Biochemist: This site on a Bacteroidota DUF1801 domain-containing protein mixes tyrosines, which offer both greasy rings and polar hydroxyls, with lysines and glutamines. How does a nanobody cover the greasy parts while satisfying the polar ones?

The target sequence is: MASSKPQTIDDYMAAFPQSTQQAMQVVRDTIHSALPGLEETISYAIPAFKSKGKCLVYFAGYKTHVGMYPVPTAHPALSKAYEGYKTSGKGAVQFPLNKKMPVALIKKTVKLMYVEQLQKLKG

The starting nanobody is: EVKLVESGGGLVQPGGSLRLSCAASGSTDNIFAMGWYRQTPGKQRDLVADIIFEGHADYGDSVKGRFTISRDNTKNTVYLQMNSLKPEDTAVYYCYGKDIGHRIYWGQGTQVTVSS

Predicted complex (target, then binder):
Amino acid sequence: MASSKPQTIDDYMAAFPQSTQQAMQVVRDTIHSALPGLEETISYAIPAFKSKGKCLVYFAGYKTHVGMYPVPTAHPALSKAYEGYKTSGKGAVQFPLNKKMPVALIKKTVKLMYVEQLQKLKG
Amino acid sequence: EVKLVESGGGLVQPGGSLRLSCAASGSTDNIFAMGWYRQTPGKQRDLVADIIFEGHADYGDSVKGRFTISRDNTKNTVYLQMNSLKPEDTAVYYCYGKDIGHRIYWGQGTQVTVSS
């Protein structure tokens, strides 16, 4: 098996069409804006962000969307906002490439995920 | 609450193959990732392979090209196809799962022994 695991988020994104790279860059920048100090890494061969040594959020490029994981779309604070997006019920959300990335929603989402992760670390 | 049940371990000759299965039951709607770690006595558990619901997978360096993880989302089951097995692959293989909230669940483990 040839190894194709990217070493960095830049390496990962370089394999995609430019319009997809631009959308992924918005998602990447939005996550950093929402939670300064997150460490970039590659996990599951896709972009990931770590907080305190643990992966918090992932994203991936697809032909027609950017996926983000693991989003708790059933959470009362998020469920209405995600009604207009394809979701898996298992933590996947699809952001269509033919629309602008929803910066405010992504910020709200990752901040909520961070708070919940901190609560689980204490428990 | 999530329960993980492994199967498919056993004794095999070098160069042989085994297929491990792990079925998740209980509150499986929240399971985001499933996979396998392995452990030899006195050592920490090492990643073998894991896979998220959307099919993205990661592999430990020593098994790349020989092992393939796959999942059947309708059965909440993951499979590990282990080919070209070596004595160094001898270990207890633990299924694990991670939910949307990043809680980790472990199976009981299944022994894989590669010996002539």
């Amino acid at each position: 098996m040839a190894s194709s695991k990217p070493q960095t988020i830049d390496d990962y994104m370089a394999a995609f069409p430019q319009s997809t790279q631009q959308a992924m860059q918005v998602v990447r920048d939005t996550i950093h804006s929402a939670l300064p100090g997150l460490e970039e890494t590659i996990s599951y061969a896709i972009p990931a962000f770590k907080s305190k040594g643990k992966c918090l959020v992932y994203f991936a490029g697809y032909k027609t969307h950017v996926g983000m994981y693991p989003v708790p779309t059933a959470h009362p604070a998020l469920s209405k906002a995600y009604e207009g997006y394809k979701t898996s019920g298992k933590g996947a959300v699809q952001f269509p490439l033919n629309k602008k990335m929803p910066v405010a929603l992504i910020k709200k989402t990752v901040k909520l995920m961070y708070v919940e992760q901190l609560q689980k670390l204490k428990g | 609450e999530v329960k993980l049940v492994e199967s498919g371990g056993g004794l095999v000759q070098p160069g042989g193959s085994l297929r491990l299965s792990c079925a998740a039951s209980g509150s499986t709607d929240n399971i985001f990732a499933m996979g396998w770690y392995r452990q030899t006595p006195g050592k920490q558990r090492d990643l073998v392979a894991d896979i998220i619901f959307e099919g993205h997978a990661d592999y430990g360096d020593s098994v790349k090209g020989r092992f393939t993880i796959s999942r059947d989302n309708t059965k909440n089951t993951v499979y590990l196809q282990m080919n070209s097995l070596k004595p160094e692959d001898t270990a207890v293989y633990y299924c694990y799962g991670k939910d949307i909230g990043h809680r980790i669940y472990w199976g009981q483990g299944t022994q894989v022994t590669v010996s002539s």

Structural biologist: Every structure and change in binding here comes from computation, not measurement. Numbering runs sequentially along each chain, rather than by an antibody scheme, and substitutions are always in the binder.

Biochemist: Claim: F32P/I52G, in CDR1 and CDR2, binds about as well as the starting design. True or false?

Structural biologist: False; predicted binding is far worse. Binder F32 lies against target Y58, Y69 and P70, and binder I52 against target Y44 and Y69. The variant has no reliable placement. Removing so much hydrophobic surface could explain that, as could altered loop geometry. The start remains the running best.

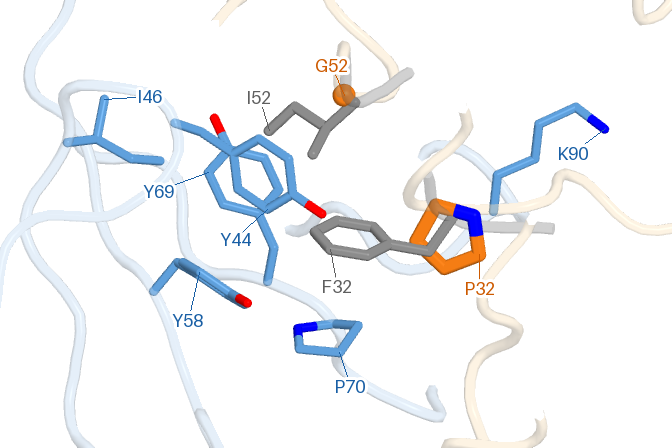
F32P/I52G laid onto the earlier pose near target Y44, Y58, Y69 and P70, with old side chains gray, new ones orange and target residues blue. In every panel, a dashed line is a polar contact in that particular model; the text follows the consensus of the predictions, so the two can differ.

Biochemist: Can I order F53Y/D58L, both in CDR2, without worrying about losing binding?

Structural biologist: Yes, predicted binding improves. The pose shifts, and ring 53 moves from target S88 and K90 to Y69, P70, G91 and A92. Position 58 loses its salt bridge to target K5 but stays against Y44, whose ring plausibly suits leucine. Binder E54 also gains hydrogen bonds to target H65 and Y69. Neither substitution can take sole credit, and both enter the running best.

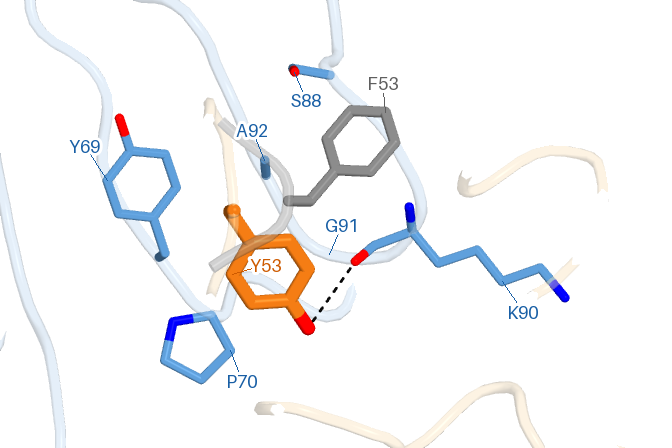
F53Y beside target Y69, P70, S88, K90, G91 and A92.

Biochemist: Compared with the running best, does Y53L improve binding?

Structural biologist: No, it declines in the prediction. Leucine keeps target G91 and A92 and reaches K90, but leaves Y69 and P70. Binder E54 also loses its hydrogen bonds to target H65 and Q94. I infer that the ring helps seat the whole loop, so Y53 stays.

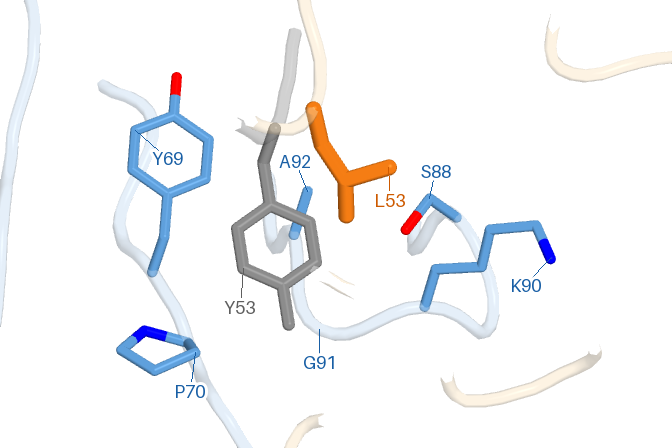
Y53L with target Y69, P70, K90, G91 and A92.

Biochemist: Claim: A57T, also in CDR2, binds about as well as the running best. True or false?

Structural biologist: False; it is predicted to bind worse. Either residue only grazes target Y44, yet the pose moves: binder Y53 leaves target P70 and G91, and binder E54 loses its bond to target H65. Local contacts don't explain this, though a beta-branched residue might reshape the loop. We keep alanine.

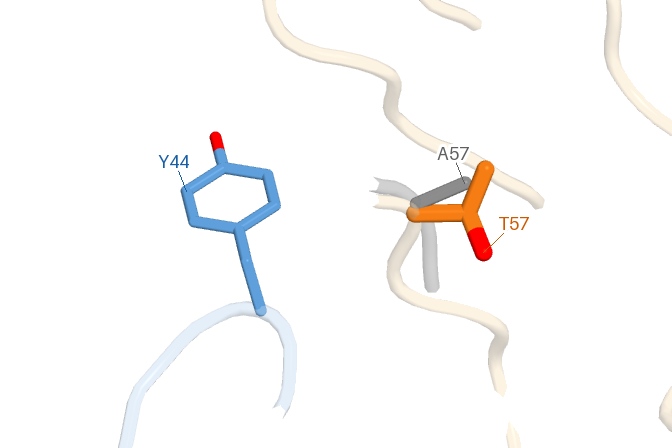
A57T next to target Y44.

Biochemist: Is H102I, in CDR3, safe to order?

Structural biologist: No, expect binding to drop. The histidine rests against target K54 and hydrogen-bonds to the backbone of C55. Isoleucine cannot make that side-chain bond and merely brushes target K54 and L121. This spot seems to prefer a polar ring, and histidine stays.

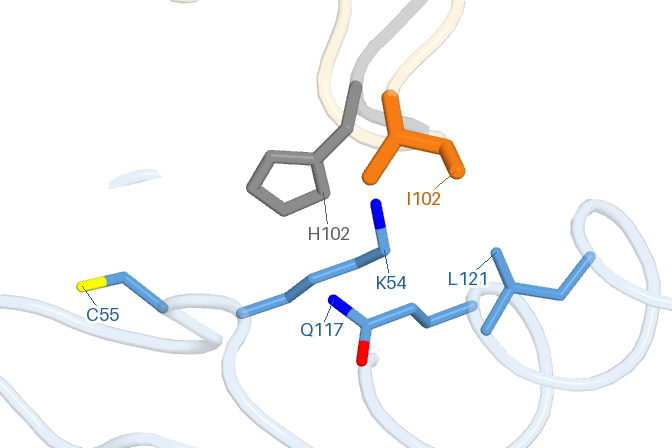
H102I near target K54, C55 and L121.

Biochemist: Does E54G/H102S improve on the running best?

Structural biologist: No, computed binding falls sharply. Binder E54 sits against target Y62 and Y69 and hydrogen-bonds to H65, Y69 and Q94. Glycine has no side chain for that job, while serine shortens the reach of position 102. No convincing pose emerges, and I can't divide the blame. Neither is kept.

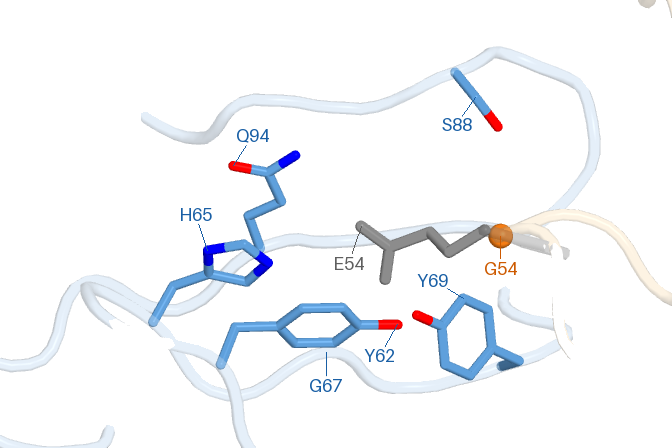
E54G among target Y62, H65, Y69 and Q94.

Biochemist: Claim: H56P/H102G, in CDR2 and CDR3, matches the running best. True or false?

Structural biologist: False; modelled binding is weaker. Binder H56 touches target I46 and Y69 and hydrogen-bonds to Y62, whereas proline retains only I46. Glycine at 102 makes no lasting contact. Each loop loses a ring that can both pack and hydrogen-bond, so either loss could matter. Both histidines remain.

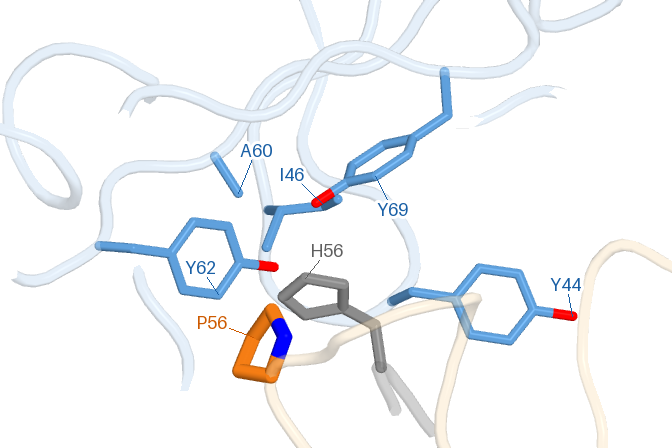
H56P alongside target I46, Y62 and Y69.

Biochemist: Can I order D50E/L58V, in CDR2, without losing binding?

Structural biologist: Yes, binding is predicted to improve. Both positions lie against target Y44 before and after, and glutamate preserves the aspartate's hydrogen bond to it. The gains are elsewhere: binder E54 adds a backbone hydrogen bond to target Y62, and binder H56 settles against that ring. Perhaps a longer acid and a smaller hydrophobe together let the loop sit better. This becomes the running best.

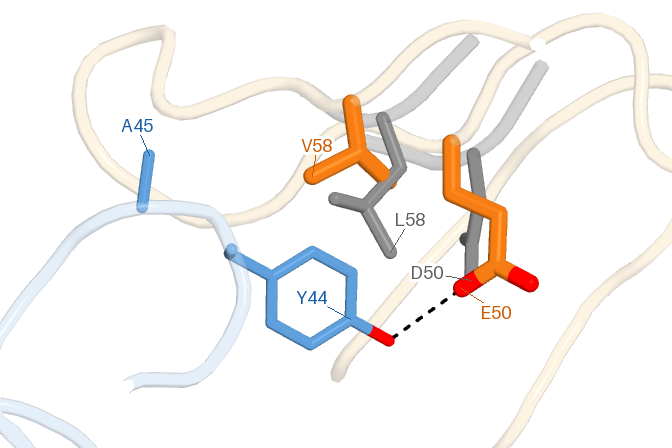
D50E/L58V beside target Y44 and A45.

Biochemist: Against that running best, does Y53S bind better?

Structural biologist: No, predicted binding declines. Serine touches only target K90, giving up Y69, P70, G91 and A92. The pose shifts, breaking the salt bridge from binder D29 to target K90 and the new backbone bond from binder E54 to target Y62. A hydroxyl without the ring seems insufficient, so tyrosine stays.

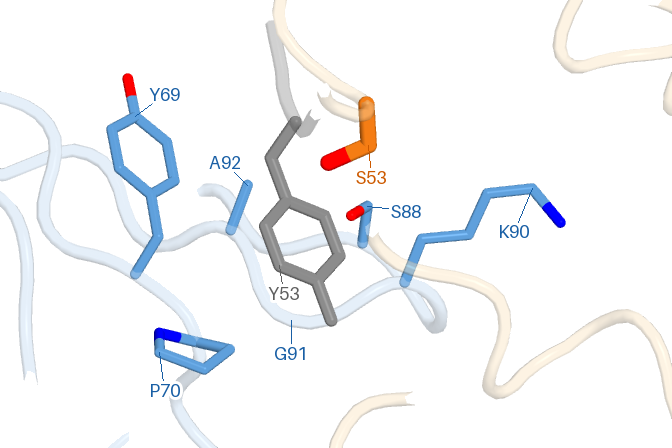
Y53S with target Y69, P70, K90, G91 and A92.

Biochemist: Claim: V58I/G101E, in CDR2 and CDR3, binds about as well as the running best. True or false?

Structural biologist: True, the predictions are about equal. Isoleucine meets target Y44 as valine does. Glycine 101 hardly reaches target K120, while glutamate lies along it and forms a salt bridge. An exposed ion pair may barely repay the cost of shedding water, or the substitutions may offset each other. The running best is unchanged.

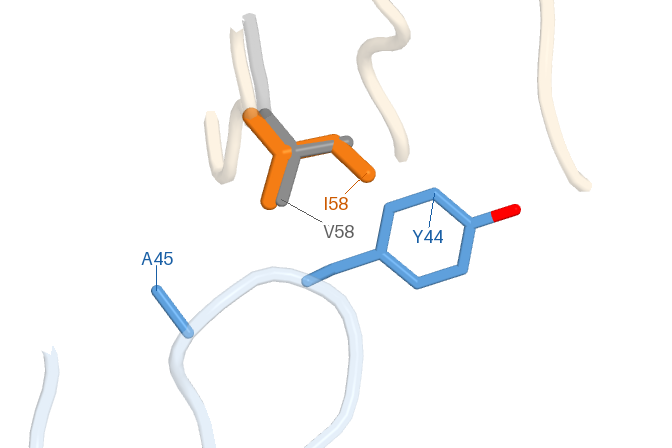
V58I next to target Y44 and A45.

Biochemist: Could I order F32V/G101N without risking binding?

Structural biologist: No, the expected loss is large. Binder F32 now spans target Y44, Y58 and P70, while G101 only skims K120. The variant cannot be placed with confidence. Valine may be too small for that ring-lined patch, but the asparagine could also contribute. Both are dropped.

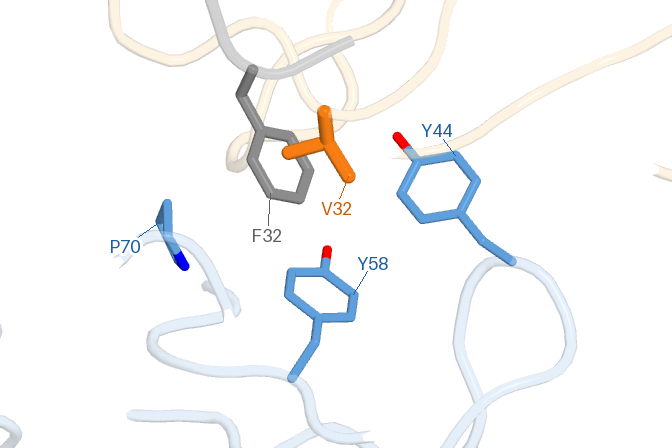
F32V among target Y44, Y58 and P70.

Biochemist: Does E54R bind better than the running best?

Structural biologist: No, it is predicted to be far worse. The glutamate hydrogen-bonds to target H65, Y69 and Q94, with its backbone bonded to Y62. With arginine, no dependable pose is found. This substitution comes alone, so it shows the position's importance. A longer, positive hydrogen-bond donor probably cannot fill a site that suits a carboxylate. E54 stays.

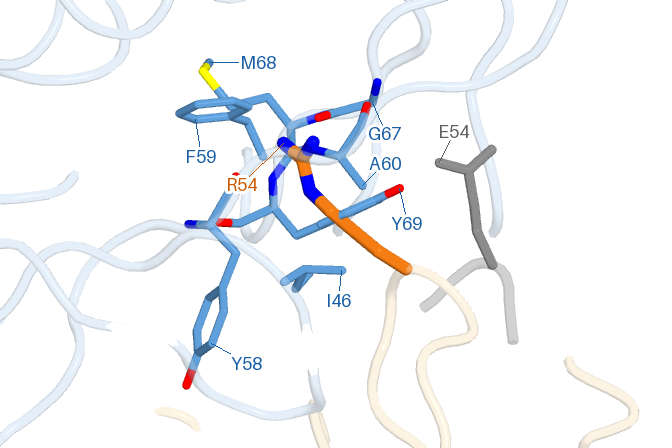
E54R laid onto the earlier pose, near target I46, Y58, A60, G67 and Y69.

Biochemist: Claim: E50L/G101P is on a par with the running best. True or false?

Structural biologist: False; computed binding is much weaker. Binder E50 both touches and hydrogen-bonds to target Y44, and leucine cannot supply that bond. Proline may also constrain CDR3 where glycine lay lightly against target K120. With no trustworthy pose, the cause stays open, and neither is adopted.

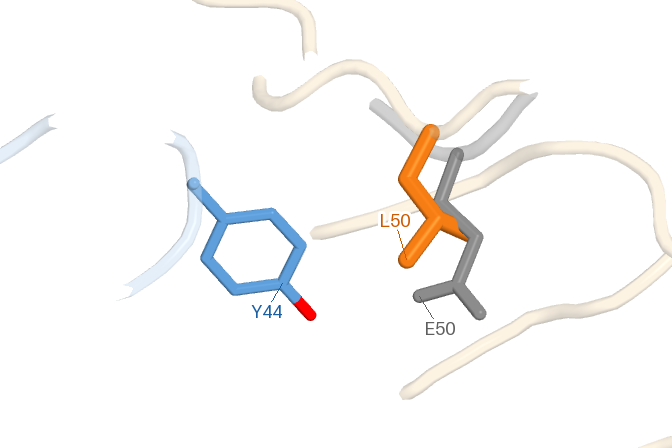
E50L beside target Y44.

Biochemist: Can I order K98R/G101R, both in CDR3, without worrying about binding?

Structural biologist: No, predicted binding drops steeply. The original residues scarcely touch target Y44 and K120, respectively. Binder R98 now hydrogen-bonds to Y44, and binder R101 makes a salt bridge to target E116 and a backbone bond to K120. But the pose shifts, parting binder F32 from target Y44, binder Y53 from target Y69, and binder D29 from target K90. The new bonds apparently cost more than they bring, so the pair is discarded.

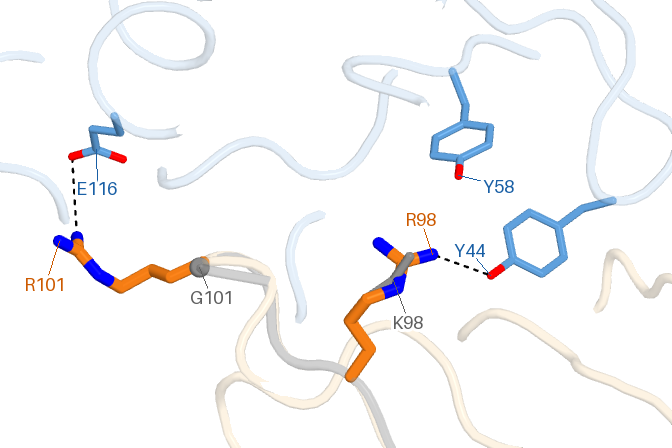
K98R/G101R with the old binder laid onto the new pose, near target Y44, Y58 and E116.

Biochemist: Compared with the running best, does G101Q improve binding?

Structural biologist: Yes, it improves in the prediction. Glycine just grazes target K120, and glutamine makes only light contact with E116, Q117 and K120 on that helical stretch. Neighbouring binder H102, however, gains a hydrogen bond to target Q117. The benefit may therefore be indirect, through the positioning of CDR3. G101Q joins the running best.

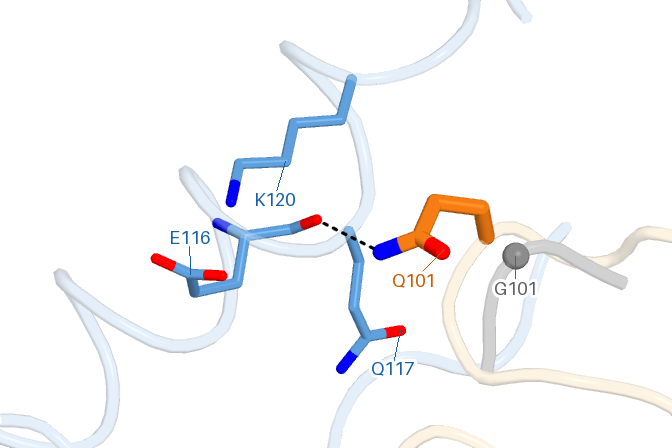
G101Q near target E116, Q117 and K120.

Biochemist: Claim: E54F/A57F binds about as well as the running best. True or false?

Structural biologist: False; predicted binding is far poorer. Phenylalanine cannot reproduce the bonds from binder E54 to target H65, Y69 and Q94, and position 57, which only brushes target Y44 and A45, gains considerable bulk. No credible pose results. Earlier variants show that both positions are sensitive, so either could be responsible. Neither is carried forward.

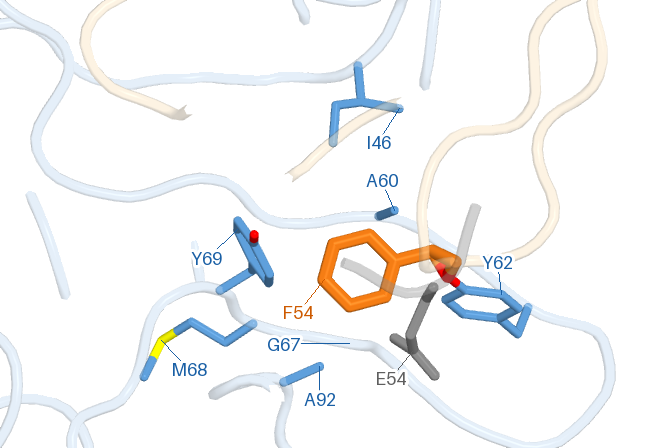
E54F among target I46, A60, Y62, Y69 and A92.

Biochemist: Which design is best overall?

Structural biologist: The one carrying D50E/F53Y/D58V/G101Q. It is predicted to bind far better than the start, though confidence in its interface is only moderate.

Its sequence is: EVKLVESGGGLVQPGGSLRLSCAASGSTDNIFAMGWYRQTPGKQRDLVAEIIYEGHAVYGDSVKGRFTISRDNTKNTVYLQMNSLKPEDTAVYYCYGKDIQHRIYWGQGTQVTVSS

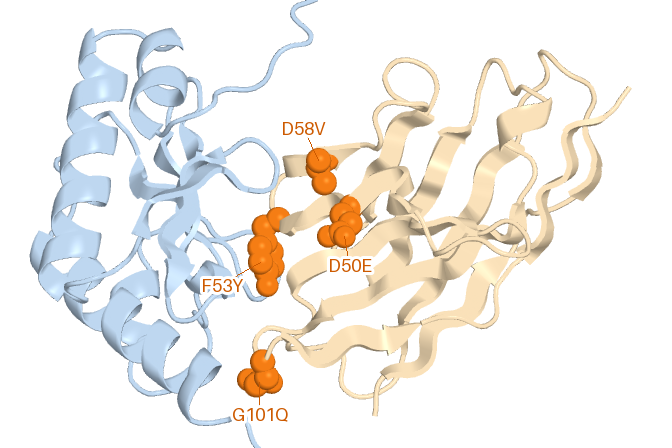
The whole final complex, with the target pale blue, the binder pale orange and side chains that differ from the start as orange spheres.

Biochemist: So what does this target want from a binder?

Structural biologist: The predictions favor an interface centred on CDR2. The clearest preferences are tyrosine at binder 53, against target Y69, P70, G91 and A92, and glutamate at binder 54, bonding to target H65, Y69 and Q94. They also favor alanine at binder 57 and, in CDR3, glutamine at 101 beside histidine at 102, which meets target K54 and Q117.

Other preferences rest on paired substitutions and are less certain. Target Y44 is served by an acid at binder 50, hydrophobic residues at 52 and 58, and an aromatic ring at 32 that also covers target Y58 and P70. Histidine at binder 56 packs and hydrogen-bonds with target Y62 and Y69.

The predictions argue against removing those rings, reversing the charge at binder 54, enlarging 57, or adding peripheral salt bridges at the expense of the central packing.